# Tuning a nanobody against a Butyrivibrio sporulation protein

Our target is a sporulation protein from Butyrivibrio, or possibly one domain of it: MKEFSPIITIHGNKELYIENFKKIYELRNELVKIMTDESIVNIKGNNLYVEYMNDSDIKIIGNLSEVKLSEV

Our starting nanobody, numbered sequentially along the chain, is: EVQLQASGGGLVQAGGSLRLSCAASRSISSSIYSGWYRQAPGKQRELVASIFDDGGIYYPDSVKGRFAISRDNAENTVYLQMNSLKPEDTAVYYCNTFYPGEGPFWGQGTQVTVSS

Folding the sequences together gives this model.
């Protein structure tokens, strides 16, 4: 189990990049929920899709309207 | 544990077609997302098609109009129909899927080579 802190990078309202995510709970055009060791990253918007992904990193692009961190 | 088996790759002439299959060991009717990705040497793995459990489908501009994703829940298989293939489509293609709170699960890659 990786113990590195997640890194969340947002460029404008178009791109969101997460390093060191743990699980993906939702991945829809309007809603993405990604679990990290520290929080669940809740992403709302429209036309959201994954530009790339590997085992621990993911890049979401589209029109971002809300990014909220909630308790694990 | 979910196993994904990607197949259907091969060598094809530019302008040709291939159909990729991703067979899952668990029912895909309970999955919330399936996707096809590709990775060329020296590049990051990029999305080429995705399908959601509500029937939503997405394609990036580079393949829109040429690729079609579909799934057959009875056969636990997700398909990628690739038409009008270009040398730039040459890559290893991977499928993935995930279930609520589980995954992503990735298949082994299948090589697609498009010659000019």
């Amino acid at each position: 189990m990786k113990e590195f802190s997640p890194i969340i990078t947002i460029h404008g309202n178009k791109e969101l990049y997460i390093e060191n995510f743990k699980k993906i709970y939702e991945l829809r055009n309007e809603l993405v929920k990604i679990m990290t060791d520290e929080s669940i990253v809740n992403i709302k918007g429209n036309n959201l899709y994954v530009e790339y992904m590997n085992d621990s990193d993911i890049k979401i692009i589209g029109n971002l309207s809300e990014v909220k961190l909630s308790e694990v | 544990e979910v196993q994904l088996q990607a197949s259907g790759g091969g060598l094809v002439q530019a302008g040709g077609s291939l159909r990729l299959s991703c067979a899952a060991s668990r029912s895909i009717s309970s999955s919330i997302y399936s996707g096809w990705y590709r990775q060329a040497p020296g590049k990051q793995r990029e999305l080429v098609a995705s399908i959601f459990d509500d029937g939503g489908i997405y394609y990036p501009d580079s393949v829109k109009g040429r690729f079609a994703i579909s799934r057959d829940n009875a056969e636990n298989t997700v398909y990628l129909q690739m038409n009008s293939l270009k040398p730039e489509d040459t890559a290893v293609y991977y499928c993935n899927t995930f279930y609520p709170g589980e995954g992503p699960f990735w298949g082994q890659g299948t090589q697609v080579t498009v010659s000019s």

Every structure and every effect of a substitution here is computed, not measured.

## 1. Tyr33Ile

The Tyr33Ile variant is predicted to leave this binder just as able to bind the target. In CDR1, isoleucine rests against the target's Leu27 as tyrosine does, so that contact seems not to require a ring. Our template, meaning the best design so far, remains the starting sequence.

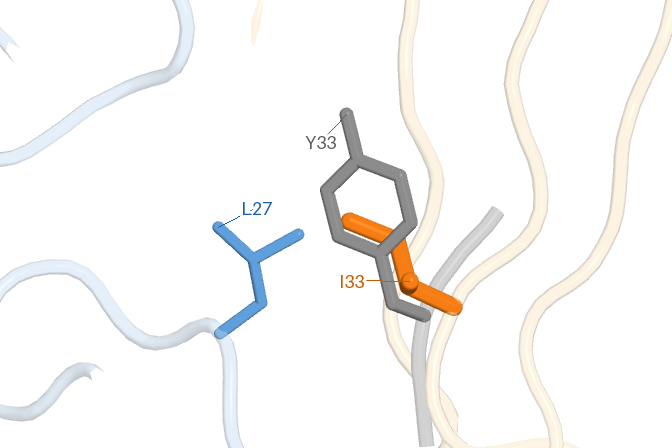
Tyr33Ile beside target Leu27, with the old side chain gray, the new one orange and the target's residues blue. Throughout, dashed lines are the polar contacts of just the one model drawn; a bond that most other predictions lack is treated as absent in the text.

## 2. Tyr33Leu + Phe52His + Gly103Leu

In the prediction, Tyr33Leu + Phe52His + Gly103Leu engages the target about as strongly as the template does. The template's Tyr33 touches target Leu27, its Phe52 lies along Leu27, Arg28 and Asn29, and its Gly103 grazes Lys23 and Ile24. The replacements can't be placed reliably, so contacts don't explain the tie. We keep the template.

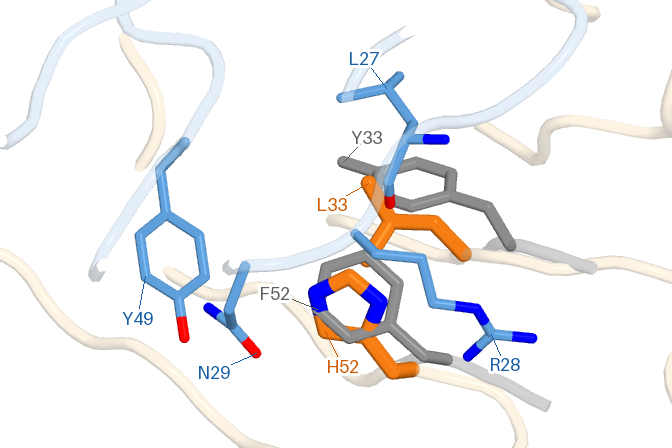
Phe52His and Tyr33Leu with target Leu27, Arg28, Asn29 and Tyr49.

## 3. Tyr33Phe + Tyr58Arg + Phe98Asp

Tyr33Phe + Tyr58Arg + Phe98Asp leaves us with a weaker predicted binder. The original rings meet target Leu27, Tyr49 and Ile24, while the variant's arrangement is uncertain. Putting charges where two aromatic rings lie plausibly spoils hydrophobic packing, but we can't blame any one substitution.

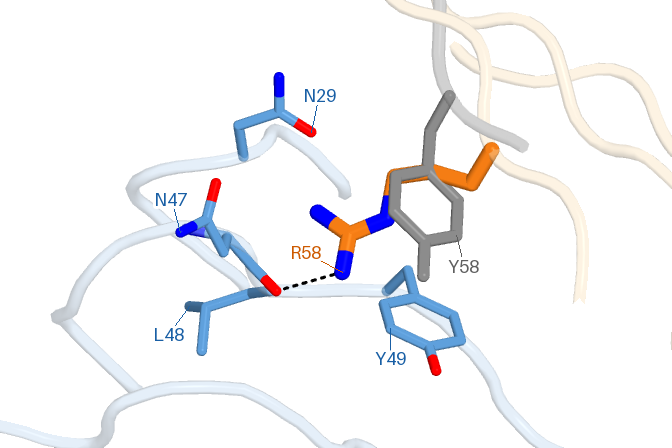
Tyr58Arg with target Asn29, Asn47, Leu48 and Tyr49.

## 4. Tyr58Phe

We check Tyr58Phe in silico, and it looks like a wash. With or without its hydroxyl, this CDR2 ring leans on the target's Tyr49, which suggests the hydroxyl adds little here. The template keeps its tyrosine.

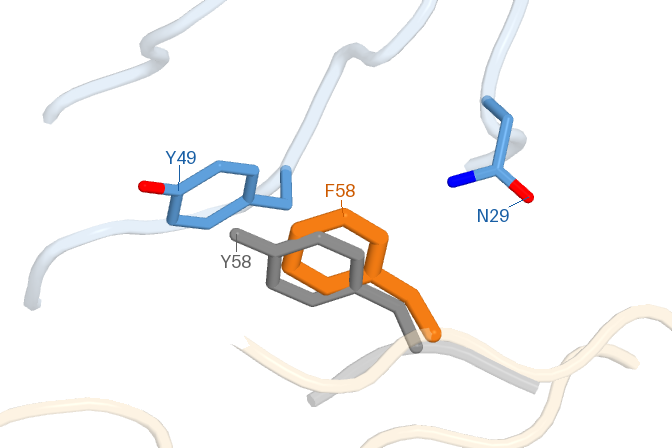
Tyr58Phe beside target Asn29 and Tyr49.

## 5. Phe98Arg

What Phe98Arg does, basically, is reduce predicted binding. Phe98, in CDR3, sits against the target's Ile24 and Leu27, and we get no dependable placement for arginine. Those hydrocarbon side chains can't replace the water a charged group sheds on burial, which may explain the loss.

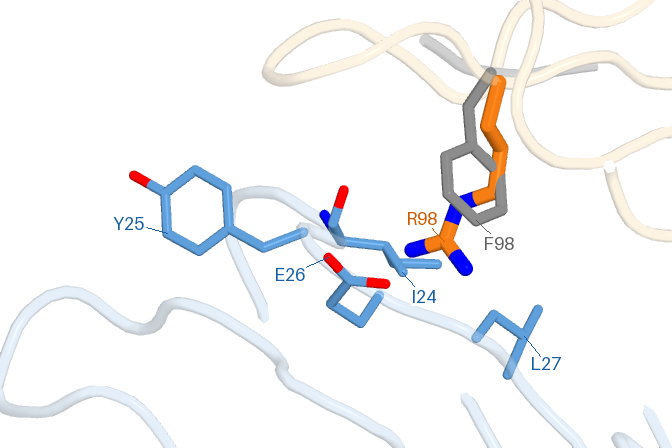
Phe98Arg laid onto the template's pose, with target Ile24, Tyr25, Glu26 and Leu27.

## 6. Pro100Arg

Assuming the binder acquires Pro100Arg, the complex is expected to be more stable. Proline at this CDR3 position makes no consistent contact. Arginine lies against the target's Tyr25, hydrogen-bonds to its backbone and forms a salt bridge with Glu26. Those gains apparently outweigh some packing lost by the binder's Phe98 and Trp106. This variant becomes our template.

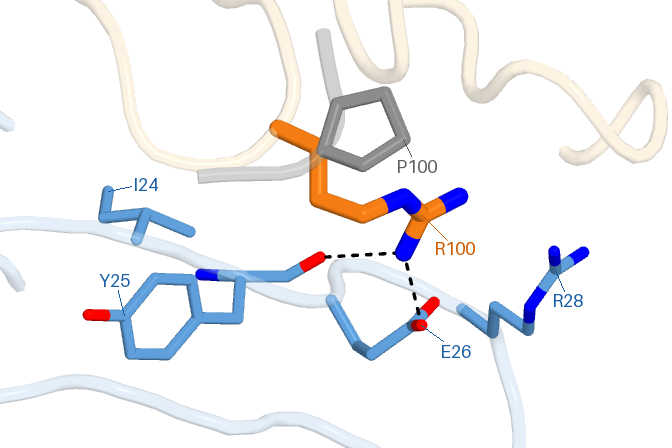
Pro100Arg with target Ile24, Tyr25, Glu26 and Arg28.

## 7. Ile32Phe + Asn96Arg + Phe98Trp

The Ile32Phe + Asn96Arg + Phe98Trp variant is predicted to be far less able to bind. In the template, Ile32 meets target Ile24 and Glu26, Asn96 skims Met53, and Phe98 nestles among Phe21, Ile24 and Met53. All the replacements are larger, so crowding is a reasonable guess, though we have no trustworthy pose to confirm it.

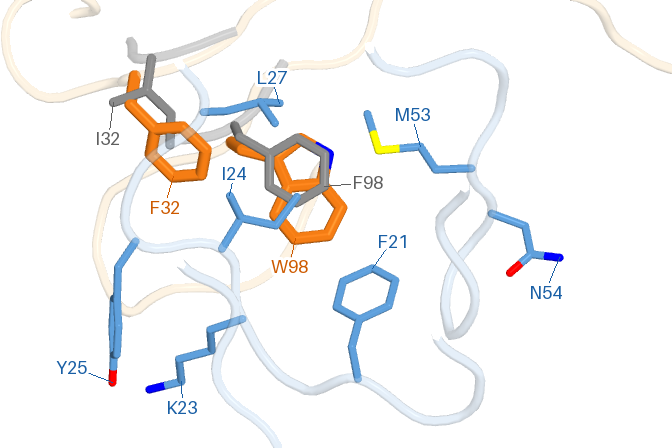
Phe98Trp and Ile32Phe with target residues including Phe21, Ile24, Leu27 and Met53.

## 8. Gly56Ser + Phe98Gly + Arg100Ala

As modelled, Gly56Ser + Phe98Gly + Arg100Ala engages the target far more strongly than the template does. In CDR2, Ser56 meets target Asn29 and Tyr49, where glycine hardly reaches Asn29. Gly98 gives up the ring's contacts, and Ala100 retains only the packing against target Tyr25. The binder's Asp53 also loses its salt bridge to Arg28.

So why the gain? Binder Tyr33 now reaches Ile24, and Pro104 reaches Met53, so perhaps removing bulk lets the surfaces settle together. We can't apportion the credit, and all three substitutions enter the template.

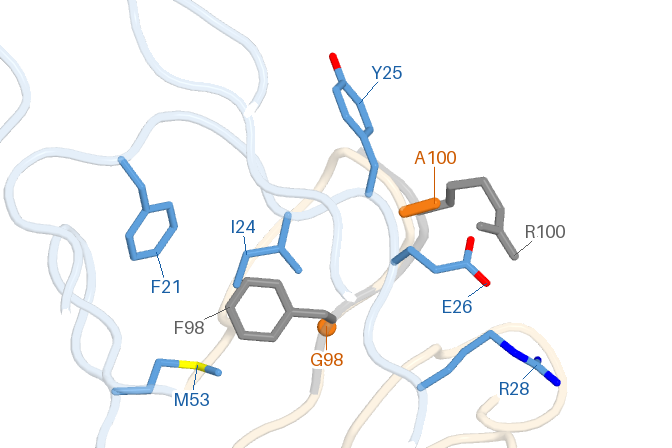
Arg100Ala and Phe98Gly with target Phe21, Ile24, Tyr25, Glu26, Arg28 and Met53.

## 9. Gly98Val

Gly98Val leaves the nanobody a stronger predicted binder. Where glycine offers no lasting contact, valine touches the target's Ile24 and Met53, and the binder's framework Tyr37 gains a hydrogen bond to the Met53 backbone. A compact hydrophobic side chain seems to fill this space without crowding it. We carry Val98 forward.

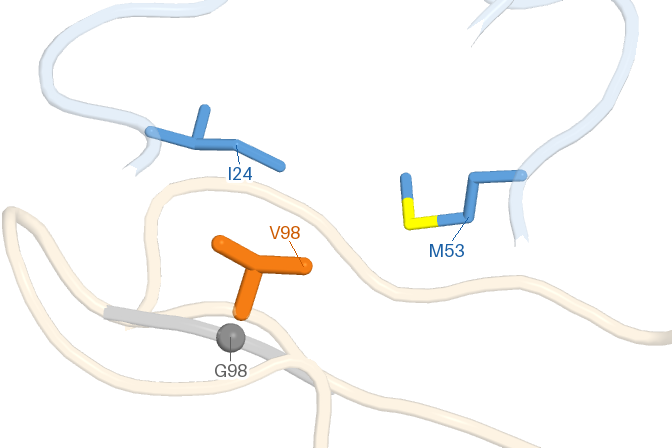
Gly98Val with target Ile24 and Met53.

## 10. Val98Met

Checked in silico, Val98Met looks like a downgrade. Methionine reaches the same target residues, Ile24 and Met53, so the partners alone don't explain it. Its longer, more flexible chain may fit less neatly or cost more to hold still. Valine stays.

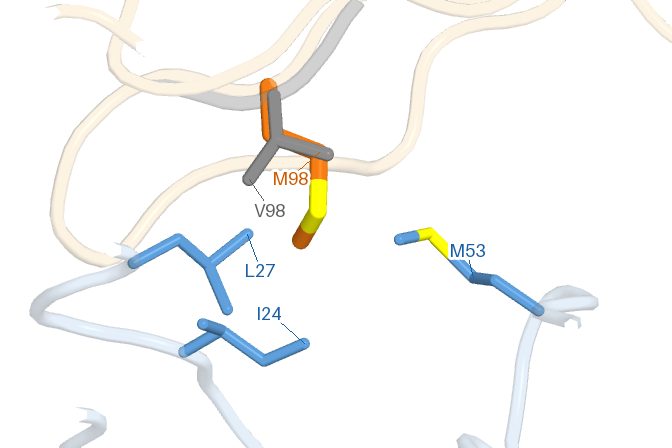
Val98Met with target Ile24, Leu27 and Met53.

## 11. Phe52Ser + Asn96Leu + Tyr99Trp

What Phe52Ser + Asn96Leu + Tyr99Trp does is lower the computed binding. Phe52 spans target Leu27, Arg28, Leu48, Tyr49 and Val50, and serine trades all that for a hydrogen bond to the Leu27 backbone. Leu96 gains packing against target Met53, while position 99 still only brushes Ile24. Losing the ring may matter, but binder Tyr37 also shifts its hydrogen bond from Met53 to Val50, and we can't separate the causes.

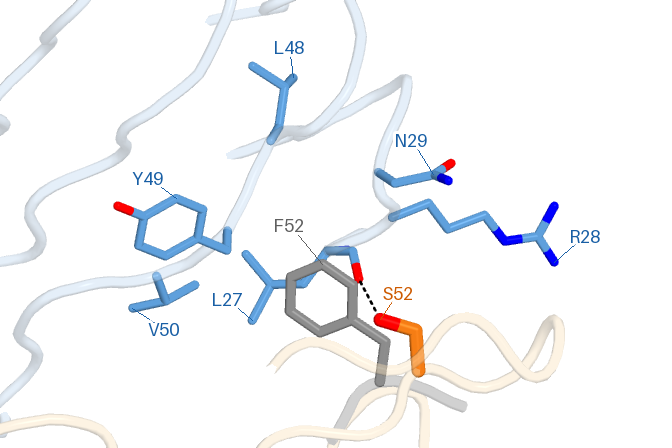
Phe52Ser with target Leu27, Arg28, Asn29, Leu48, Tyr49 and Val50.

## 12. Gly101Val

If the binder acquires Gly101Val, we expect a less stable complex. This CDR3 position keeps its backbone-to-backbone hydrogen bond with target Ile24, and valine even adds contact with Tyr25. The contacts don't account for the drop; possibly a branched side chain strains a loop shape that glycine adopts easily.

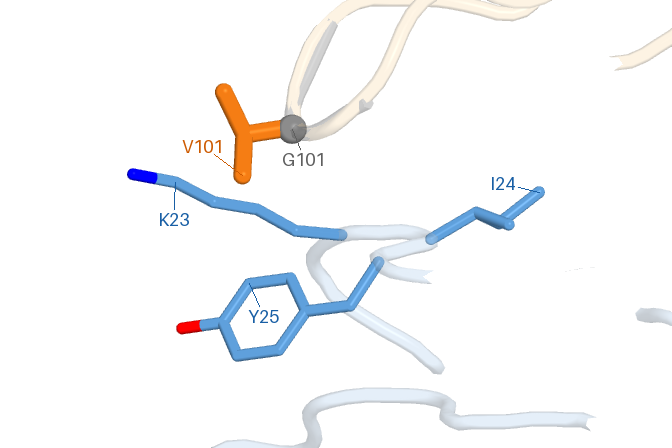
Gly101Val with target Lys23, Ile24 and Tyr25.

## 13. Pro104Val

The Pro104Val variant is predicted to leave the nanobody less able to bind. Both residues sit against the target's Phe21 and Met53. With the partners unchanged, we might infer that proline's rigid ring helps hold CDR3 in shape. We keep proline.

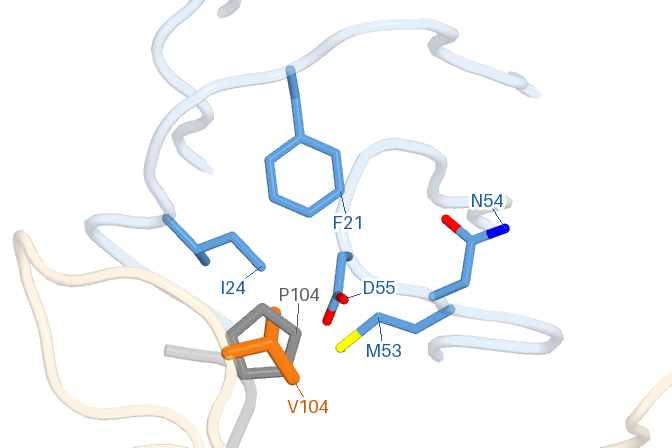
Pro104Val with target Phe21, Ile24, Met53, Asn54 and Asp55.

## 14. Gly101Ala

The Gly101Ala variant is computed to engage the target about as strongly as the template. Like valine, alanine preserves the backbone bond to target Ile24 and adds contact with Tyr25. There seems to be room for a methyl group but no reward for it, so glycine stays.

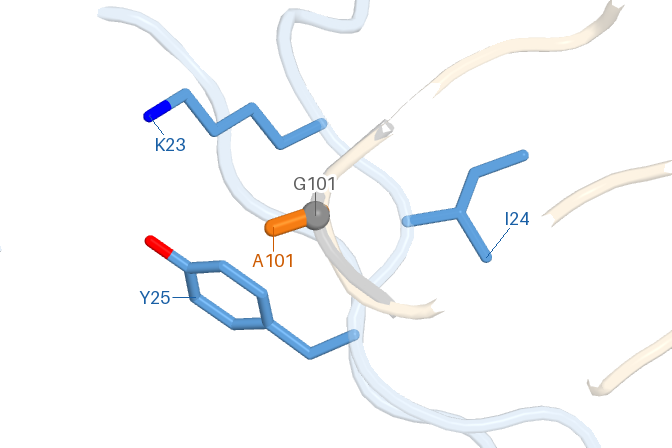
Gly101Ala with target Lys23, Ile24 and Tyr25.

## 15. Ser50Arg + Val98Ile + Tyr99Lys

Ser50Arg + Val98Ile + Tyr99Lys leaves a far weaker binder in the prediction. In CDR2, Ser50 scarcely meets target Val50, whereas arginine hydrogen-bonds to Asn29. Ile98 keeps valine's partners, and position 99 stays peripheral. Elsewhere, binder Tyr37 loses its bond to Met53, Leu47 leaves Glu51, and Ile32 leaves Leu27, although Asp53 regains its salt bridge to Arg28. Added bulk may shift the whole fit, but no single culprit emerges.

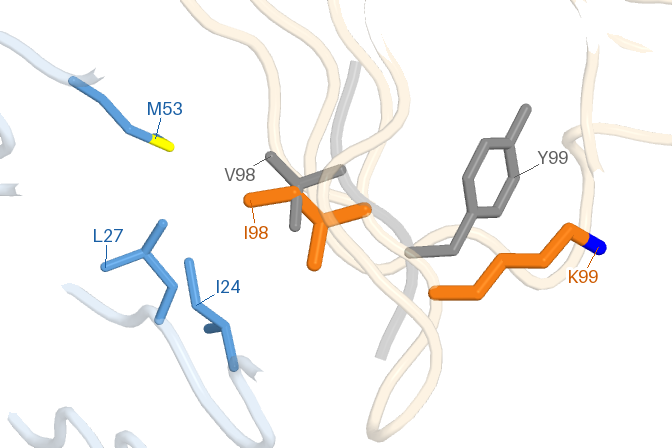
Val98Ile and Tyr99Lys with target Ile24, Leu27 and Met53.

## 16. Phe52Leu

We check Phe52Leu in silico, and it comes out about even. Leucine holds on to target Leu27 and Arg28 but gives up Leu48, Tyr49 and Val50. That suggests the retained packing is the part that counts. The template is unchanged.

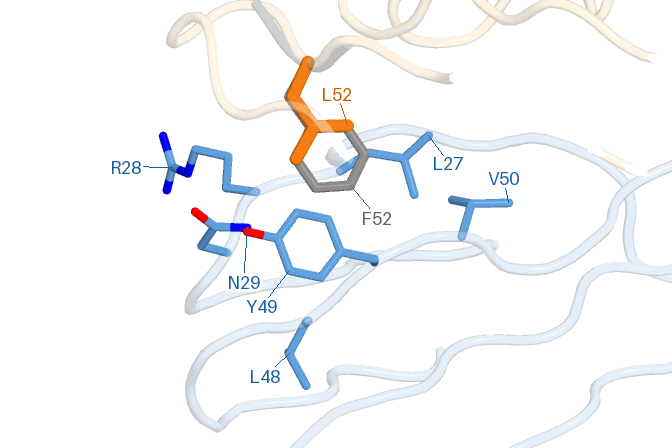
Phe52Leu with target Leu27, Arg28, Asn29, Leu48, Tyr49 and Val50.

## 17. Tyr58Leu

What Tyr58Leu does, basically, is cut predicted binding sharply. Tyrosine touches both Tyr49 and Ile61 on the target, while leucine reaches only Tyr49. Binder Tyr37 also loses its bond to Met53, Leu47 parts from Glu51, and Phe52 from Arg28. Since phenylalanine is tolerated at position 58 in the starting design, the aromatic ring's shape and reach probably matter.

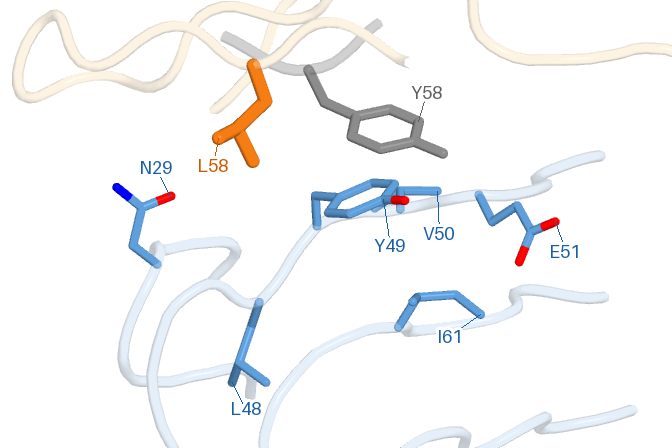
Tyr58Leu with target Asn29, Leu48, Tyr49, Val50, Glu51 and Ile61.

## What this target wants

Our best design is variant 9, which carries Gly56Ser + Phe98Val + Pro100Ala relative to the start. It is predicted to bind far better than the starting nanobody, with a confidently modelled interface.

Here is its sequence: EVQLQASGGGLVQAGGSLRLSCAASRSISSSIYSGWYRQAPGKQRELVASIFDDGSIYYPDSVKGRFAISRDNAENTVYLQMNSLKPEDTAVYYCNTVYAGEGPFWGQGTQVTVSS

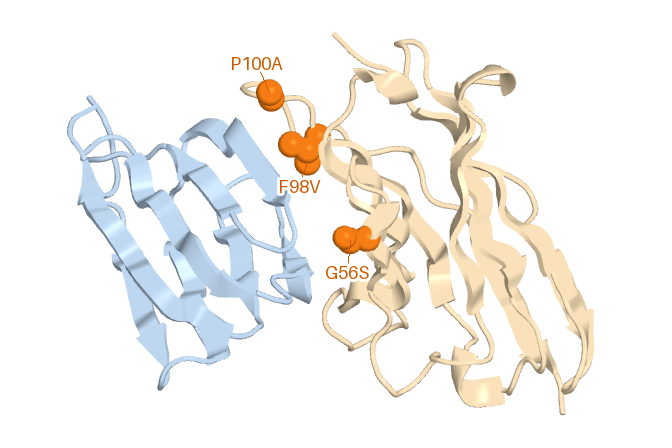
The whole final complex, with the target pale blue, the binder pale orange and the side chains that differ from the start as orange spheres.

The predictions favor a closely fitted, largely hydrophobic surface laid over the target's strands. Around target Phe21, Ile24 and Met53, that means a compact valine at binder position 98 and proline at 104, with framework Tyr37 bonding to the Met53 backbone and Trp106 resting on the same residue. Position 101 does best small, as glycine or alanine, with its backbone bonded to target Ile24.

Around target Leu27, the binder's Ile32, Tyr33 and Phe52 supply the packing, and leucine also serves at 52. Against target Tyr49 and Ile61, the predictions favor an aromatic ring at 58. Binder Ser56, which hydrogen-bonds to Asn29, and Ala100 belong to the best design, though their separate contributions are unknown.

Finally, the predictions steer us away from charge or extra length at 98, valine at 101 or 104, and leucine at 58. They also caution against chasing salt bridges: the one from binder Asp53 to target Arg28 disappears in a large predicted gain and returns in variants that fare worse. On this surface, they favor getting side-chain size and shape to fit first.